# Mutating a minibinder against an Actinomycetes carrier domain-containing protein

The target was a carrier domain-containing protein from Actinomycetes.

Target sequence: MWDESFGELLRKHLPLLESGDELTPDLSLRDFGLDSMGMVSLLSSLEDMYGVRFVDDALNDDNFATPETLWNALAAMR

Starting minibinder: SMYELLAVADALRELPARSGDNDGIIEAVNEARRPEKEEFGRGRARATLREEWIHRFFMNWLDELEEALRERRAAQQ

Folding the sequences together gives this model.
Amino acid sequence: MWDESFGELLRKHLPLLESGDELTPDLSLRDFGLDSMGMVSLLSSLEDMYGVRFVDDALNDDNFATPETLWNALAAMR
Amino acid sequence: SMYELLAVADALRELPARSGDNDGIIEAVNEARRPEKEEFGRGRARATLREEWIHRFFMNWLDELEEALRERRAAQQ
């Protein structure tokens, strides 16, 4: 389960996810409005927030598919 | 740098809501595309996977924005 700051950050990058909608672990980030520069912005924000750097294996598009896959990729770098 | 590309994207993202000048905005997109394409081409042999990933996503995003502007222009005619 991800922390509150991670969930808030994701919501900022998901313009199609309404405030009353649940951020579920299998929610498609791309379907809810995460565009190409949104992914770059989200990567930058996560690096700053958690003190990590996305390189090599972490730059897998599958890692940015859902909140759960992104959180697991982030946790593996910590 | 990634932060420079993010700043450029932020500036371009605002333009369609502030202006109906589709051709002017398309020109701004192309003015952003050319220097990035030239700079990346110059350093291509030394680019890391991270740099390539960011470059591809920025260039793709510019293409998507231009397509949307061309569709908006056609709808206004």

All structures and effects described here are computer predictions, and none was confirmed by experiment.

1. The first round tested A9V in helix 1 of the binder, where alanine rested against the target's M37. The mutation was predicted to destabilize the complex severely, and the starting design remained the incumbent. No reliable binding arrangement emerged, perhaps because the space beside M37 had room for little more than a methyl group.

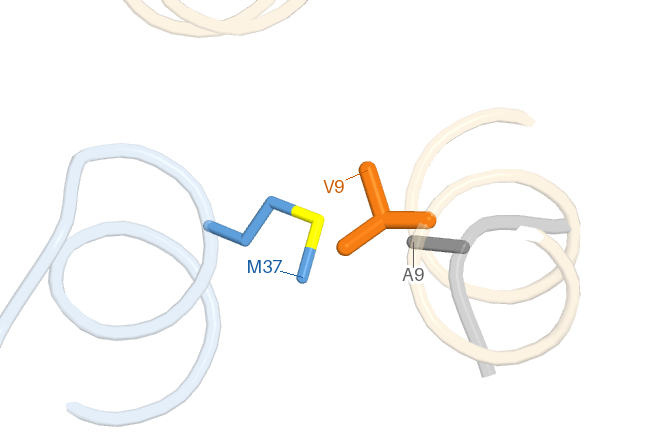
Binder mutation A9V beside target M37, with the old side chain gray, the new one orange and target residues blue. Here and below, any dashes link polar atoms that lie close in one sampled model; the discussion ignores those that don't recur across predictions.

2. W61R, in helix 3, replaced a tryptophan that hydrogen-bonded to the target's D35 and lay against D35, S36 and M37. A large destabilization was predicted. The variant could not be placed with confidence. Arginine can pair with aspartate, but its flexible chain was probably a poor substitute for a flat aromatic ring.

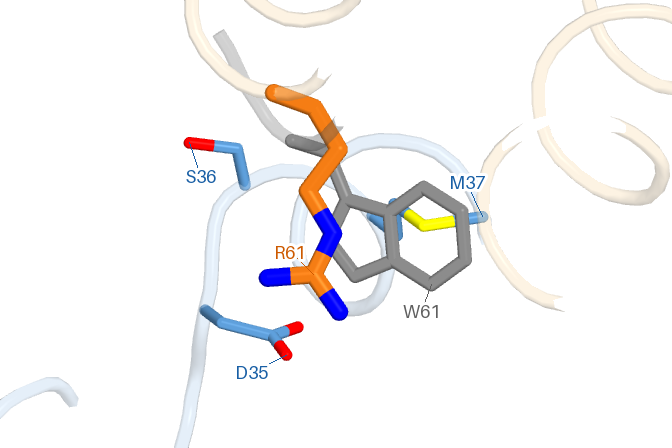
Mutation W61R with target D35, S36 and M37.

3. The binder's E64, in helix 3, only grazed the target's S36. Removing its charge with E64Q left predicted stability about the same, and the incumbent stood. Glutamine grazed S36 too, while the binder's W53 lost a hydrogen bond to the backbone of target L59. Neither that bond nor the charge seemed essential here.

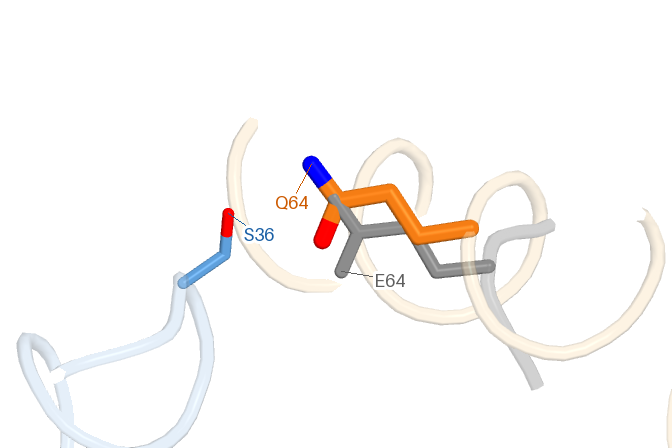
Mutation E64Q with target S36.

4. L5P altered a helix 1 leucine that made only glancing contact with the target's M37. It was predicted to destabilize the complex greatly, and the binder's position became uncertain. Proline lacks a backbone amide hydrogen and may have distorted the helix, though so slight a contact offered no explanation by itself.

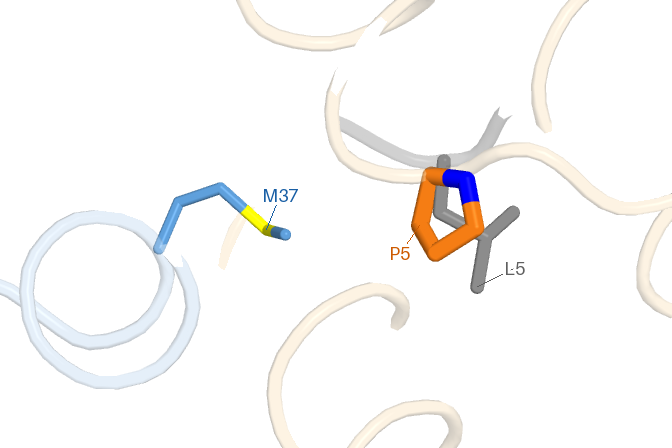
Mutation L5P with target M37.

5. In W61L, leucine took the place of the binder tryptophan that covered target D35, S36 and M37. Predicted stability fell sharply, and no dependable model of the complex resulted. Hydrophobicity alone appeared insufficient, since a short, branched side chain cannot offer the broad face of a ring.

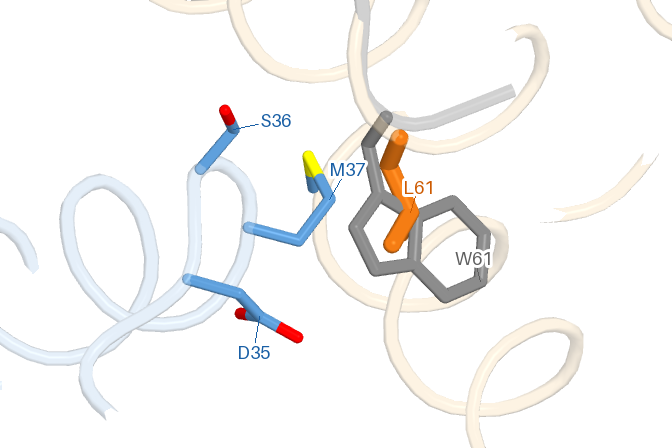
Mutation W61L, laid onto the earlier design's pose, with target D35, S36 and M37.

6. F58V shortened a helix 3 side chain that leaned on the target's M37. This mutation was predicted to destabilize the complex heavily, leaving no well-defined binding mode. Methionine packs favorably against aromatic rings, and valine probably fell short of it.

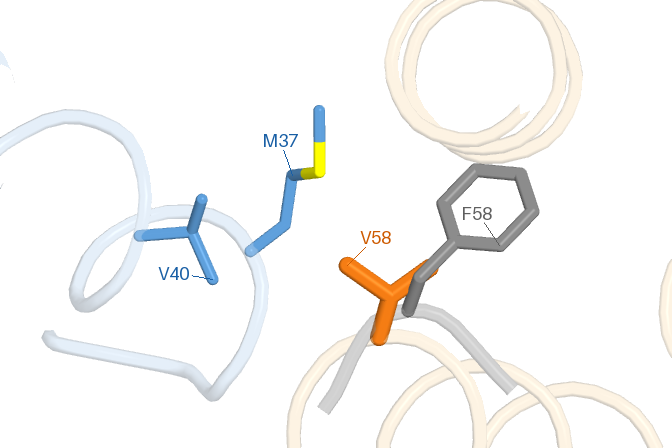
Mutation F58V with target M37 and V40.

7. The binder's W53, in helix 3, nestled among target M39, V40, L43 and L59, and hydrogen-bonded to D61 and the L59 backbone. With W53L, the complex was predicted to be far less stable. Its geometry was left unresolved. Leucine presumably underfilled this hydrophobic patch, and its side chain could donate no hydrogen bond.

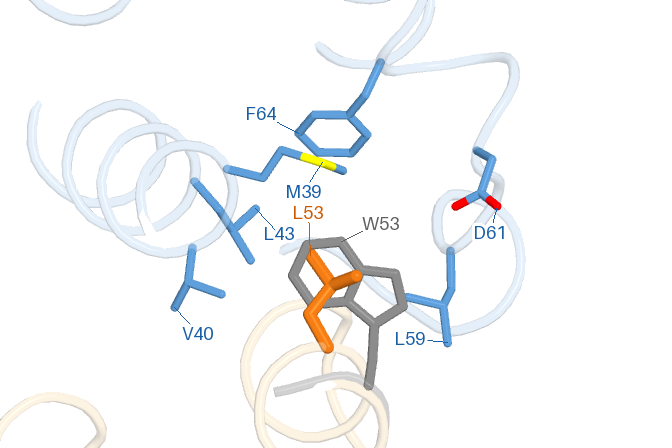
Mutation W53L with target M39, V40, L43, L59, D61 and F64.

8. L5F put an aromatic ring where the binder's leucine had brushed target M37. Strong destabilization was predicted, with no trustworthy placement of the binder. The marginal contact did not explain this. Since both proline and phenylalanine fared badly, leucine may have helped to seat helix 1 within the binder.

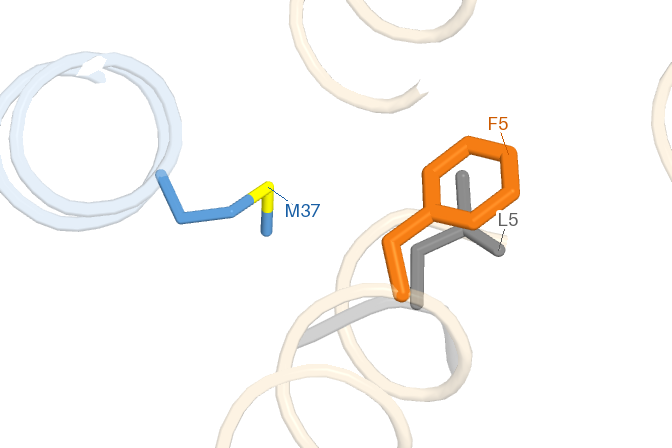
Mutation L5F with target M37.

9. A9M exchanged the binder alanine next to target M37 for a long, flexible side chain. The mutation was predicted to destabilize the complex markedly, and the binder found no convincing position. Methionine adapts more readily than valine, so the obstacle was probably size rather than branching.

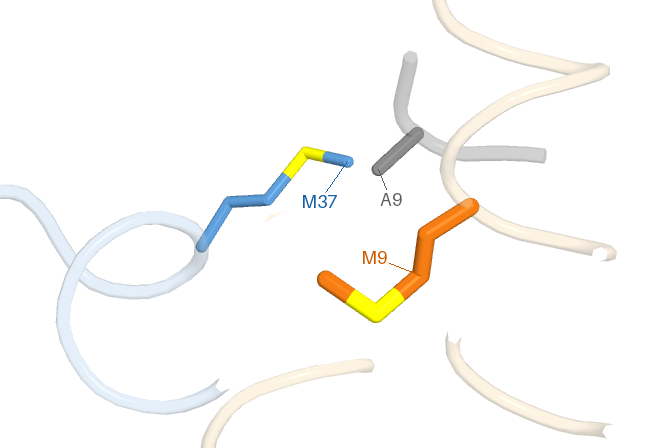
Mutation A9M with target M37.

10. A9F set a phenyl ring at the same point of contact with target M37. The predicted loss of stability was large, and the arrangement of the two chains was uncertain. Valine, methionine and phenylalanine all exceed alanine in bulk, which suggested a tight approach between helix 1 and the target.

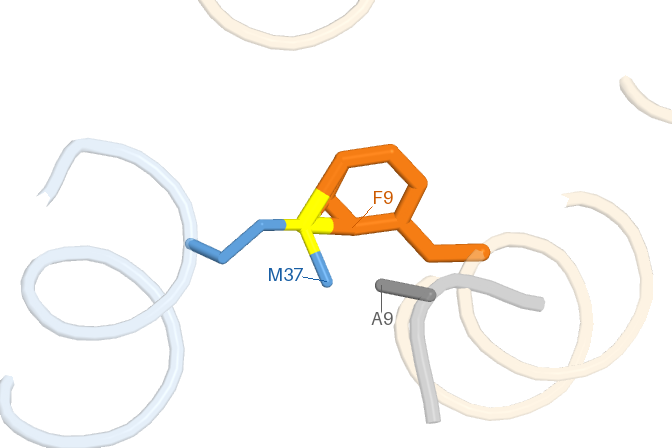
Mutation A9F with target M37.

11. The binder's F57, in helix 3, lay against target S36, M39, V40 and D61. F57Q was predicted to stabilize the complex greatly, and the variant became the incumbent. Glutamine kept contact with S36 and V40 and hydrogen-bonded to D61. Nearby, the binder's W53 gained packing against target F64 while giving up its bond to the L59 backbone. An amide probably suited this partly polar site better than a ring pressed against a carboxylate, and its slimmer shape may have let the tryptophan settle.

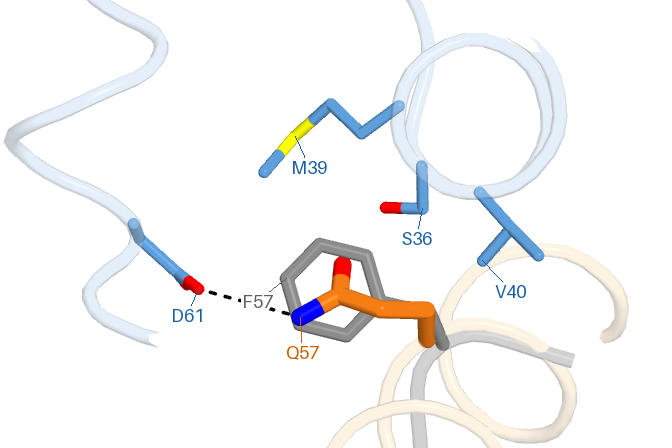
Mutation F57Q with target S36, M39, V40 and D61.

12. R13L, made on the new incumbent, replaced a helix 1 arginine that formed a salt bridge with target D35. It was predicted to destabilize the complex substantially. Leucine made no lasting contact with the target, and the binder's L6 lost touch with target V40. The binder's E64 gained a hydrogen bond to the S36 backbone but came close to the like-charged D35. The arginine had probably both anchored helix 1 and offset that negative charge.

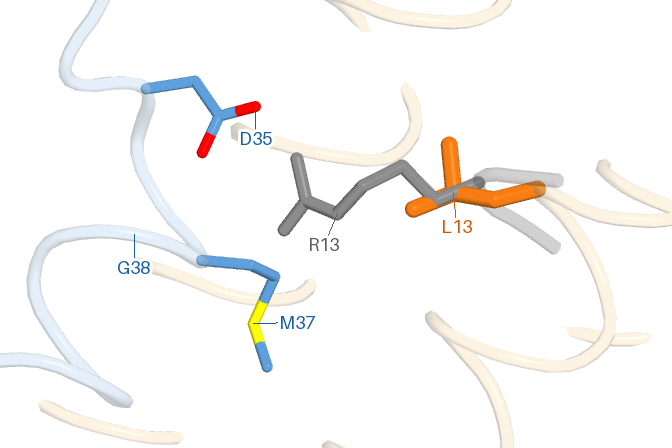
Mutation R13L with target D35, M37 and G38.

13. In the incumbent, the binder's W61 hydrogen-bonded to target D35 and packed against D35 and M37. For W61E, the prediction was a much less stable complex. Glutamate retained the packing contacts and hydrogen-bonded to the backbone of S36 and M37, but its charge sat close to D35. Repulsion and the missing ring likely outweighed the new bonds.

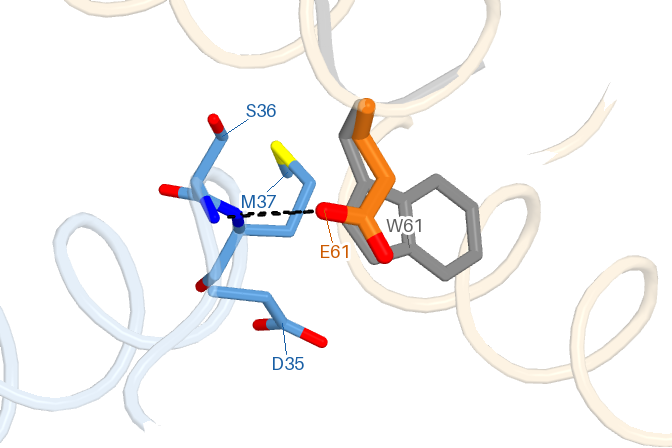
Mutation W61E with target D35, S36 and M37.

14. R56K changed a helix 3 arginine that had no consistent partner on the target. Predicted stability hardly moved, so the incumbent was kept. Lysine did form a salt bridge with target D61, but such pairs can contribute little when they compete with water.

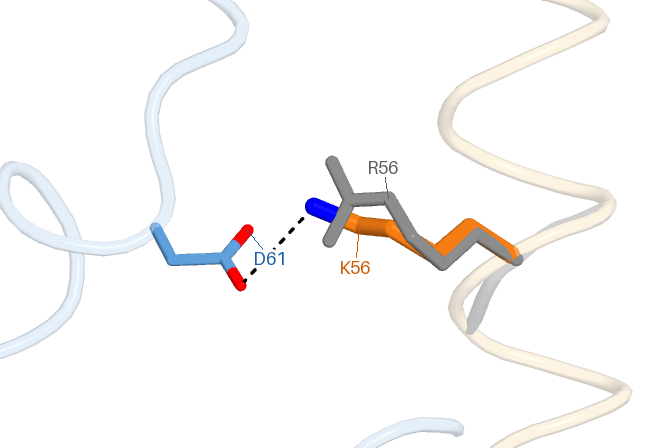
Mutation R56K with target D61.

15. W61F substituted phenylalanine for the binder tryptophan that packed against target D35 and M37 and hydrogen-bonded to D35. The mutation was predicted to stabilize the complex, and it joined F57Q in the incumbent. Phenylalanine preserved the packing without the hydrogen bond, and the binder's E64 gained a bond to the backbone of target S36. Set beside arginine, leucine and glutamate, this implied that the aromatic ring was what mattered, and that a smaller one may have fitted more closely.

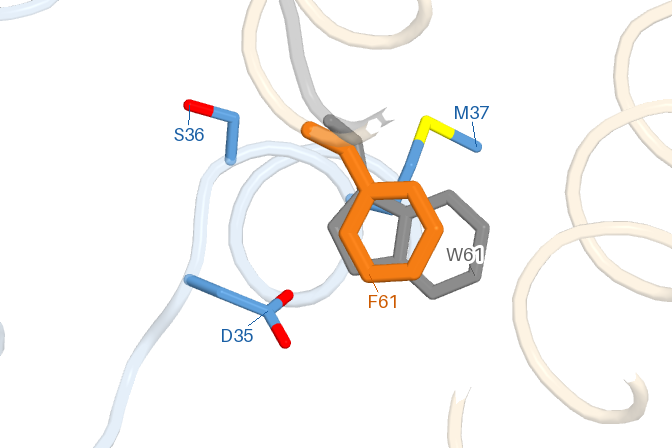
Mutation W61F with target D35, S36 and M37.

16. The binder's L49, in helix 3, skimmed target D56 and L59. L49R was predicted to leave stability essentially unchanged and was not carried forward. Arginine lay against D56 without forming a salt bridge, consistent with a tolerant position at the rim.

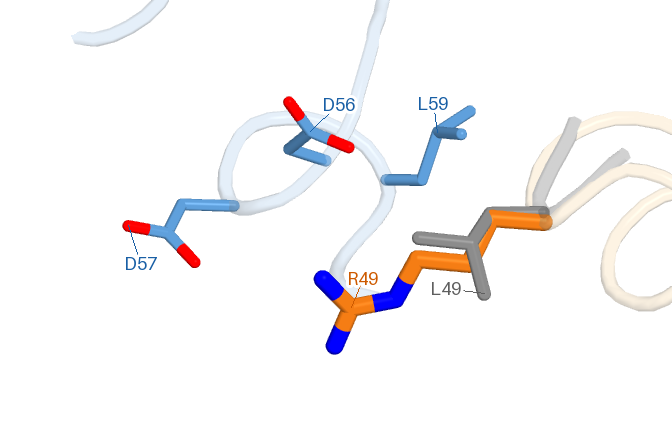
Mutation L49R with target D56, D57 and L59.

17. R13Q placed a neutral amide where the binder's arginine had paired with target D35. It was predicted to destabilize the complex, and the incumbent was retained. Glutamine scarcely reached D35, the binder's F61 lost its packing there, and E64 lost its bond to the target's S36 backbone. The setback was milder than leucine's on the earlier incumbent, but polarity apparently could not replace arginine's charge and reach.

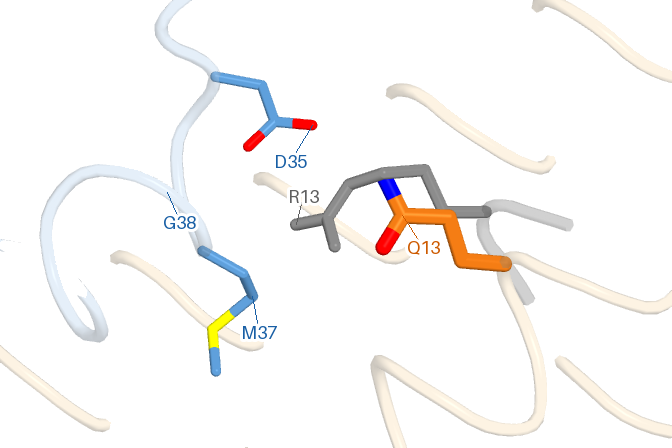
Mutation R13Q with target D35, M37 and G38.

The best design carried F57Q and W61F. It was predicted to form a far more stable complex than the starting design, with a confidently modelled interface.

Final minibinder: SMYELLAVADALRELPARSGDNDGIIEAVNEARRPEKEEFGRGRARATLREEWIHRQFMNFLDELEEALRERRAAQQ

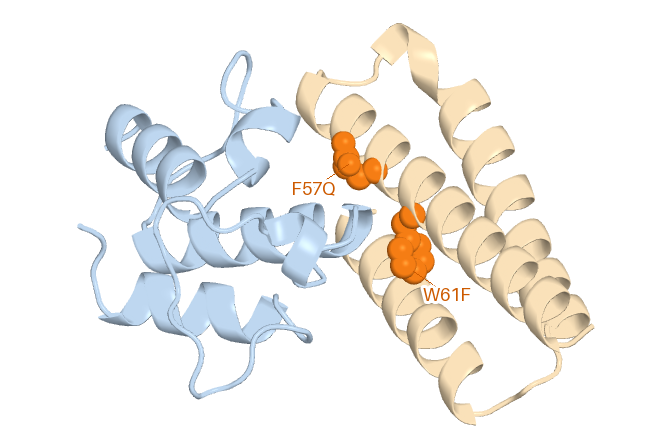
The final complex, with the target pale blue, the binder pale orange and side chains that differ from the start as orange spheres.

The predictions favored a close hydrophobic fit flanked by matching polar groups. On the binder, this meant a large tryptophan at 53 for the target patch of M39, V40, L43, L59 and F64, and a glutamine at 57 to bond with target D61. Around target M37, they favored a small alanine at 9, leucine at 5 and phenylalanines at 58 and 61. Target D35 was best met by arginine at 13.

The binder's M2, L6 and I54 also packed against target V40, and R50 paired with target E47, but none was mutated. Positions 49, 56 and 64 tolerated the substitutions tried, although the final model paired the binder's R56 and E64 with target D61 and R30, respectively. The changes to avoid, by these predictions, were added bulk at 9, proline or phenylalanine at 5, small aliphatic replacements at 53 or 58, a nonaromatic residue at 61, and loss of the positive charge at 13.